Engineer: The site on this target, a MoaD/ThiS family protein from Thermoprotei, is mostly loop, with hydrophobic side chains scattered among acidic and basic ones. A binder has to cover the greasy groups without leaving the neighbouring charges cut off from both water and a partner. Ours is a nanobody, numbered sequentially along the chain rather than by an antibody scheme.

The target sequence is: MRLELITPTTGRVVKEVVLKGTVKLSDVVDAVFNELGVKMRYSDLEPYYLVVINGKQLEEGVRWDIIYLDDDDYVVIIPFASGG

The starting nanobody is: QLQLQESGPGLVKPSETLSLTCTVSGGSISSGYNIWGWIRQPPGKGLEWIGHILSKGIADYNPSLENRVTISVDTSKNQFSLKLSSVTAADTAVYYCARILGVIGGEPEIGYRGQGTLVTVSS

A model of the two together, with the target as the first chain:
């Protein structure tokens, strides 16, 4: 699967993540932070970030540990609107 | 204005299958990435998450029920459904269809839900 992540700490990161079967969104994000050596957890982003999965926006307030991804998914994680 | 409406029999015999349908109106079930699911409230108890369905038809079920539960979606009718097999009196509850936001210790977090329908399991 592909993850695009934009944070002040990481900047814009695009990672290819190989999944075997289905994996939680929370676990994918934590694995990417670990790979990058960043001391953050998915829970640091969850309240403040929009998630778009295969071009469809995840409903606001949905917890990331109930979202399951497979190897075909493309996920974009960006901050809520910063221009306001 | 999105509306969810449960329908199905209010009385089910023990050992039979409970079958409910949720009809969604005022919006499409395939618009956005929304988590559609079922919850229930047995008499005098808290809400229990039954399960929900994700994009691509993948379902996640409460482990205590997963052997007996099937959730499916019919996008052409803007509906999703619940089948709970081999019911007993313990399955008597008010059943709600809902948009699911999370599950913590078997308790659902709900963004939006229907009015609920009482299903009684009785001989």

Analyst: What each substitution does is deduced from how a structure predictor rates the interface, so structures and outcomes alike are computed rather than measured.

Engineer: The first round is Glu109Tyr, in the binder's CDR3. How does it fare?

Analyst: It ranks far worse than the start. Glu109 lies against the target's Arg63 and forms a salt bridge with it. Tyrosine has no negative charge to offer the arginine, which may be the trouble, but the variant has no reliable pose from which to read new contacts.

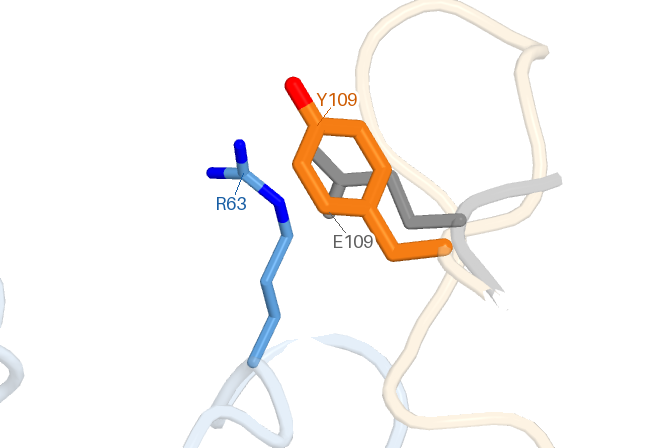
Glu109Tyr is overlaid on the earlier pose beside target Arg63, with the old side chain gray, the new one orange and target residues blue. The close-ups each come from a single predicted structure, whose polar contacts are dashed; the description keeps to bonds found in a majority of the models.

Engineer: What about Leu101Asn, also in CDR3?

Analyst: That is far inferior to the start by the score. Leu101 rests on the target's Glu59, Gly61 and Val62, and its backbone hydrogen-bonds to that of Arg63. The asparagine variant cannot be placed with confidence. The two side chains are similar in size, so I infer that this loop prefers a nonpolar one.

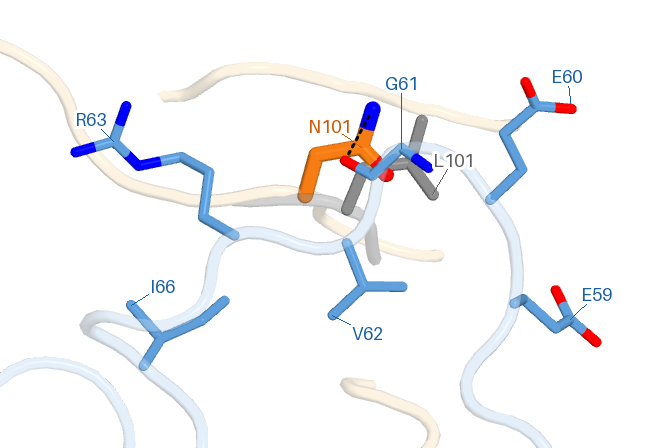
Leu101Asn is shown with target Glu59, Gly61, Val62 and Arg63.

Engineer: And Tyr33Leu, in CDR1?

Analyst: It ranks worse than the start. Tyr33 nestles among the target's Ile53, Lys56, Leu58 and Ile67, with a main-chain hydrogen bond to Gln57. The leucine variant's position is uncertain, but a shorter, branched side chain probably cannot cover that surface as the flat ring does.

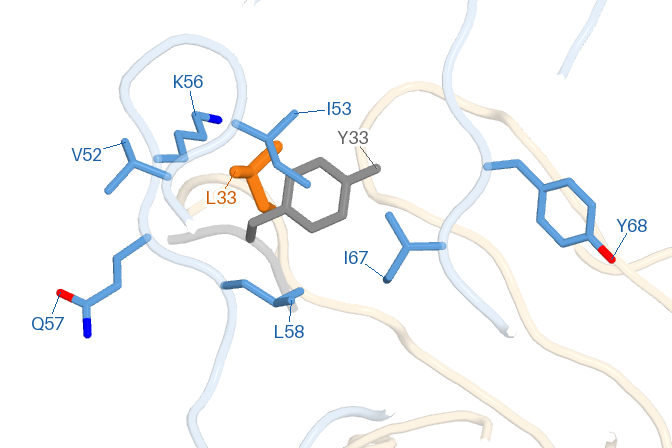
Tyr33Leu is overlaid on the earlier pose, near target Ile53, Lys56, Leu58 and Ile67.

Engineer: How does Tyr33Trp compare?

Analyst: It ranks far worse than the start, and no dependable complex emerges. Tryptophan is still aromatic, so its larger ring system may be the wrong shape for the space tyrosine occupies.

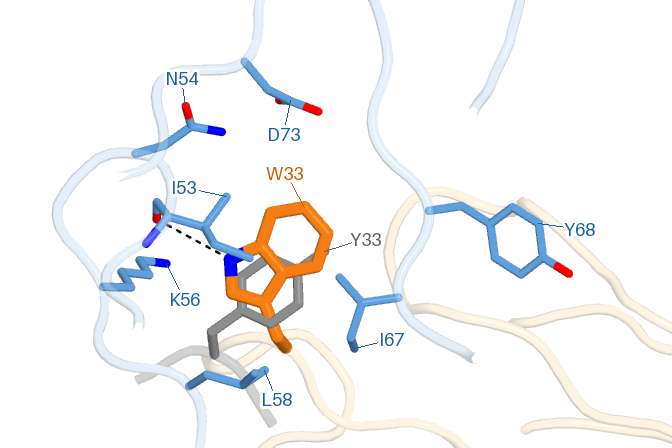
Tyr33Trp appears among target Ile53, Lys56, Leu58 and Ile67.

Engineer: What does Leu54Tyr do in CDR2?

Analyst: By the score it is inferior to the start. Leu54 leans on the target's Tyr68. A second tyrosine could in principle stack there, but this variant yields no trustworthy pose. Crowding is one possible reason.

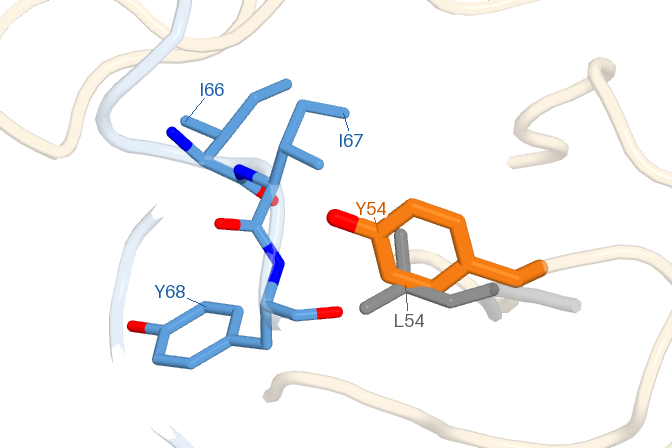
Leu54Tyr is overlaid on the earlier pose, beside target Ile66, Ile67 and Tyr68.

Engineer: What about Ile35Val, in CDR1?

Analyst: It ranks better than the start and becomes the incumbent, the design on which further substitutions are made. Ile35 touches the target's Ile67, whereas Val35 meets Ile66, on a helical stretch. Valine keeps the branched, hydrophobic character with one carbon fewer, which may let the surfaces settle together more comfortably.

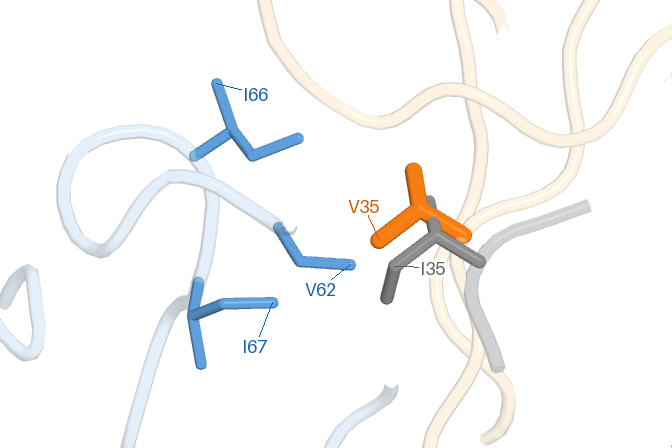
Ile35Val is shown with target Val62, Ile66 and Ile67.

Engineer: With Val35 in place, how does Tyr33Glu do?

Analyst: It is far inferior to the incumbent by the score, with no convincing placement on the target. In tyrosine's position, a carboxylate would face the target's Ile53, Leu58 and Ile67. Stripping water from a charge is costly, and the nearby Lys56 apparently does not compensate.

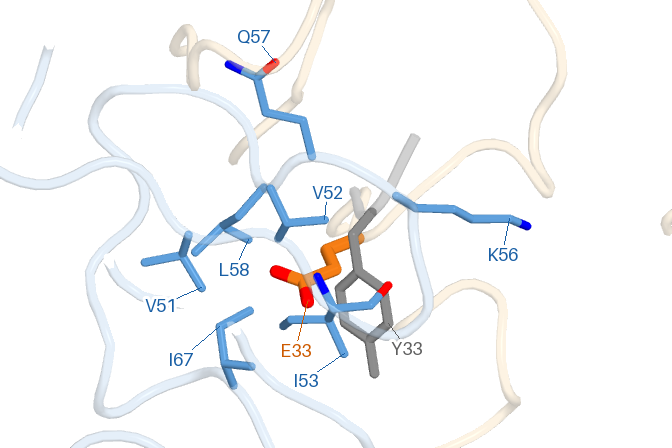
Tyr33Glu is overlaid on the earlier pose, near target Ile53, Lys56, Leu58 and Ile67.

Engineer: And Tyr33Phe, which removes the hydroxyl?

Analyst: It ranks worse than the incumbent. Phe33 still reaches the target's Ile53 and Ile67, but loses Lys56, Leu58 and the backbone bond to Gln57. Binder Ser30 also loses its hydrogen bond to target Lys56, and binder Leu101 leaves Gly61. The hydroxyl has no predicted hydrogen-bond partner on the target, so its role is unclear, though it may help orient the ring.

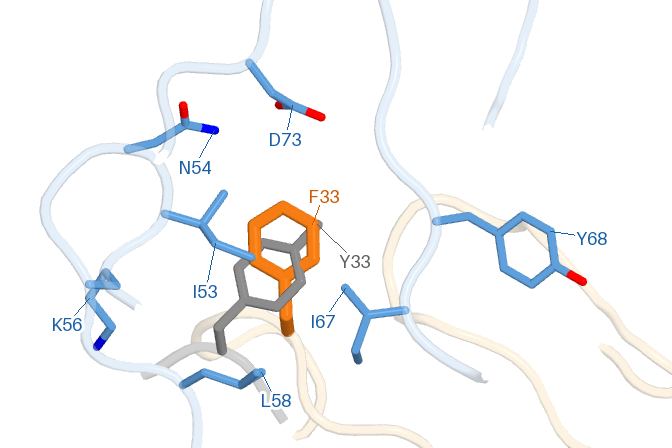
Tyr33Phe appears with target Ile53, Lys56, Leu58 and Ile67.

Engineer: Tyr33Trp comes up again, now alongside Val35. What happens?

Analyst: It is inferior to the incumbent by the score, though this time there is a pose to read. Trp33 contacts the target's Ile53 and Lys56 and hydrogen-bonds to the Ile53 backbone, but gives up Leu58, Ile67 and the Gln57 bond. Binder Ser30 loses its bond too, while Arg99 and Leu101 stop pressing against target Glu59 and Gly61, respectively. The bigger ring seems to gain its hydrogen bond at the expense of the surrounding fit.

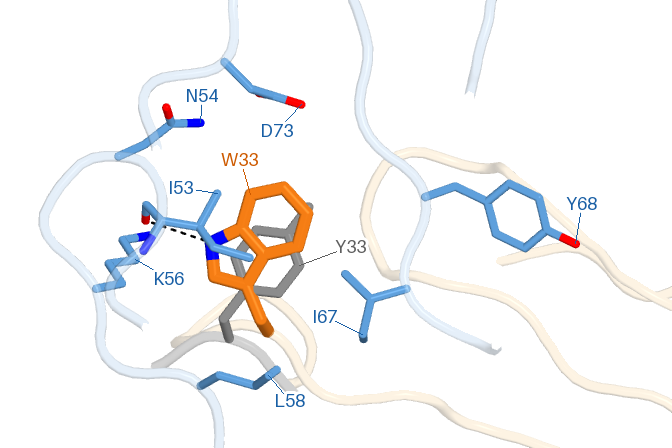
Tyr33Trp is shown with target Ile53, Asn54, Lys56, Leu58 and Ile67.

Engineer: What about Ser30Asp, elsewhere in CDR1?

Analyst: It ranks about level with the incumbent and is not carried forward. Serine and aspartate both make a backbone hydrogen bond with the target's Lys56. The added negative charge forms no salt bridge with that lysine, which may be why little changes.

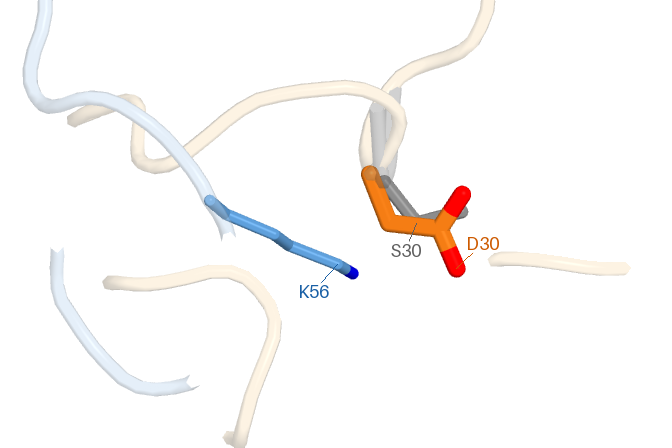
Ser30Asp is drawn beside target Lys56.

Engineer: How does Ile104Ser fare, in CDR3?

Analyst: It is superior by the score, so Ser104 joins Val35 in the incumbent. Ile104 lies against the target's Arg63, whereas serine has no persistent contact with the target. Binder Glu109 also stops packing against Arg63 but keeps its salt bridge. Lost contacts alone do not explain the gain. Perhaps a small polar residue suits the watery surroundings of an arginine better than a hydrophobic one does.

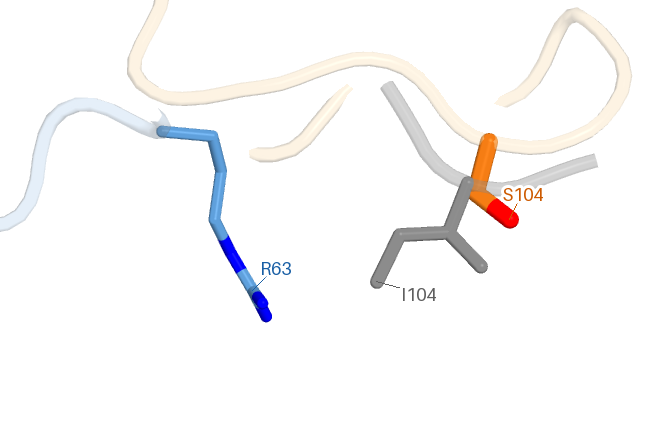
Ile104Ser is drawn beside target Arg63.

Engineer: Glu109Tyr returns on this new incumbent. What is the result?

Analyst: It ranks far worse. Tyr109 lies along the target's Arg63, but the salt bridge is gone. CDR1 changes as well: Ser30 and Tyr33 lose hold of target Lys56, and Tyr33 trades its Gln57 backbone bond for a hydrogen bond to Asn54. Binder Ile58 gains contact with target Thr22. Both rounds at position 109 suggest that the charge pairing matters more than simply touching the arginine.

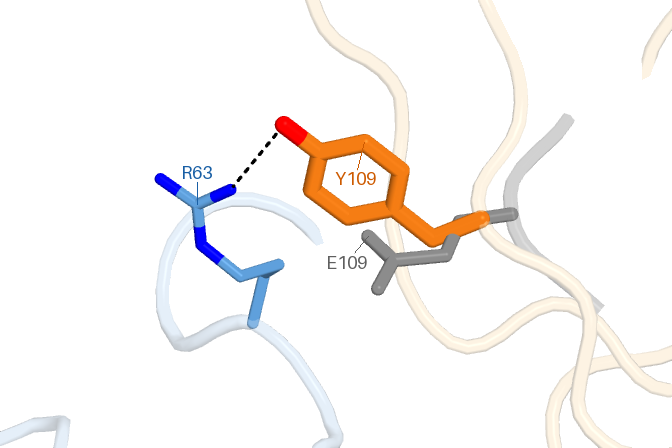
Glu109Tyr is shown with target Arg63.

Engineer: And Tyr33Arg?

Analyst: By the score it is far inferior to the incumbent. Here Tyr33 has backbone bonds to both Gln57 and Glu59 of the target. Arginine loses them and, of the old packing partners, keeps only Ile53, reaching instead for the Tyr68 backbone and a salt bridge with Asp73. Binder Ile58 and Glu109 gain packing with target Thr22 and Arg63, while Ser30 loses its bond and Leu101 leaves Gly61. The new polar links apparently cannot replace a ring covering the hydrophobic patch.

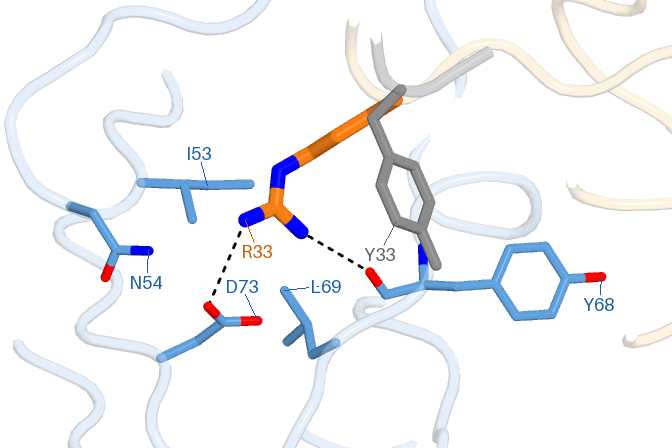
Tyr33Arg is shown with the old binder overlaid on the new pose, near target Ile53, Tyr68 and Asp73.

Engineer: What does Ile100Val do in CDR3?

Analyst: It ranks far worse than the incumbent. Ile100 only grazes the target's Val62 and Ile66, and valine still brushes Ile66, so the direct contacts explain little. Further off, binder Tyr33 loses target Lys56, Leu58 and the Gln57 bond, although binder Asp60 gains a hydrogen bond to Tyr68. I suspect Ile100 supports the shape of the binding loops.

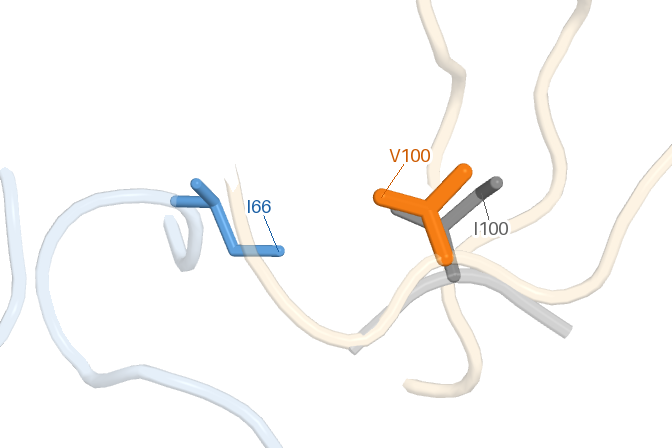
Ile100Val is drawn beside target Ile66.

Engineer: How about Tyr33Ala?

Analyst: It is inferior to the incumbent by the score. Alanine retains the target's Leu58 and the Gln57 backbone bond, but loses Ile53, Lys56, Ile67 and the Glu59 bond. Binder Asp60 picks up packing and a hydrogen bond with target Tyr68. The setback is smaller than with arginine, which suggests that leaving this patch partly uncovered costs less than bringing a charge to it.

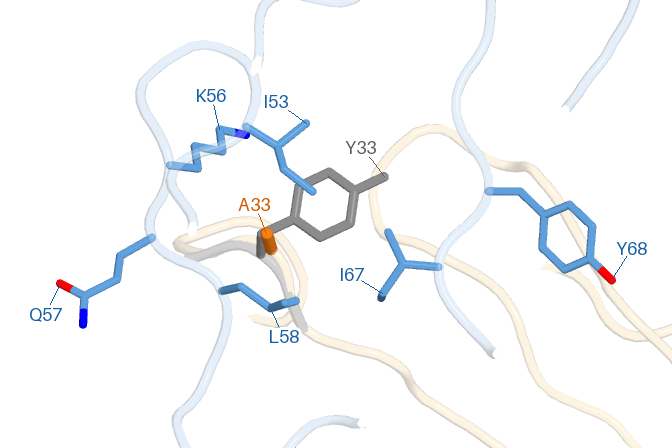
Tyr33Ala appears with target Ile53, Lys56, Gln57, Leu58 and Ile67.

Engineer: What about Lys56Ser, at the binder's own position 56 in CDR2?

Analyst: It ranks better and becomes the incumbent. The lysine forms salt bridges with the target's Asp70 and Asp73, while serine makes no lasting target contact. Elsewhere, binder Asn34 gains a hydrogen bond to target Glu59. Salt bridges from a flexible lysine can be worth little once lost hydration and mobility are paid for, and releasing these may let CDR1 sit better, though the contacts do not establish that.

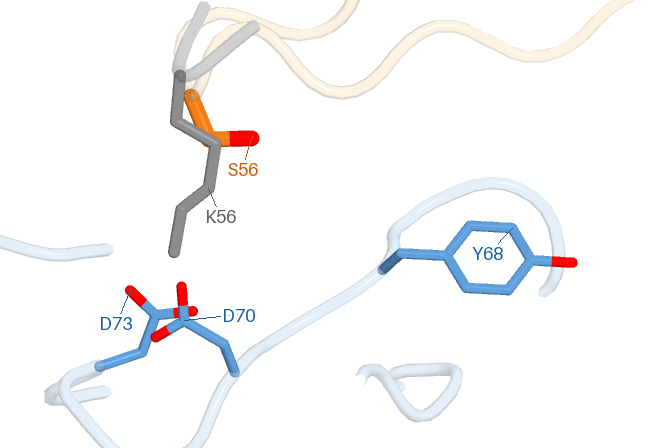
Binder Lys56Ser is shown with target Tyr68, Asp70 and Asp73.

Engineer: Which design stands highest overall?

Analyst: Ile35Val/Lys56Ser/Ile104Ser, which ranks far better than the start and has a confidently predicted interface.

Its sequence is: QLQLQESGPGLVKPSETLSLTCTVSGGSISSGYNVWGWIRQPPGKGLEWIGHILSSGIADYNPSLENRVTISVDTSKNQFSLKLSSVTAADTAVYYCARILGVSGGEPEIGYRGQGTLVTVSS

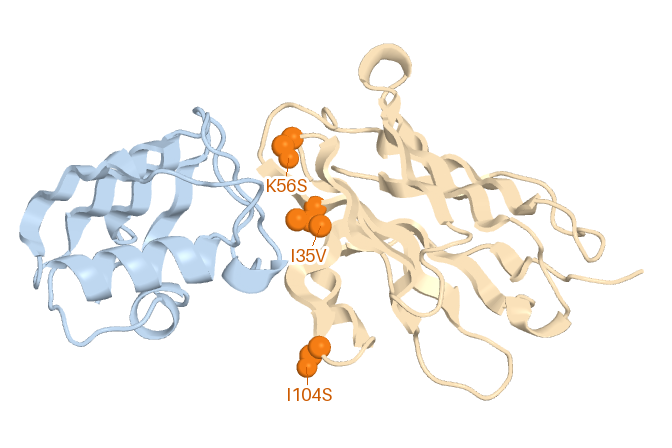
The whole final complex shows the target in pale blue and the binder in pale orange, with the Ile35Val/Lys56Ser/Ile104Ser side chains as orange spheres.

Engineer: So what does this target want from a binder?

Analyst: The predictions favor tyrosine at binder position 33, covering the target's Ile53, Lys56, Leu58 and Ile67 while its backbone pairs with Gln57 and Glu59. In CDR3 they favor nonpolar Leu101 against target Gly61 and Val62, acidic Glu109 opposite Arg63, and Ile100 as a probable support. Compact hydrophobic residues suit the neighbouring surface, with binder Val35 on Ile66 and Leu54 on Ile67 and Tyr68. The binder's Asn34 and Arg99 also engage target Glu59, His52 meets Ile66, and Ile58 meets Thr22 and Tyr68, but no round tests those positions.

Serine is preferred to lysine at binder position 56 and to isoleucine at 104, even at the price of contacts, and position 30 accepts serine or aspartate. The predictions argue against replacing Tyr33, especially with a charged residue, and against making Leu101 polar, shortening Ile100, or putting tyrosine at 54 or 109.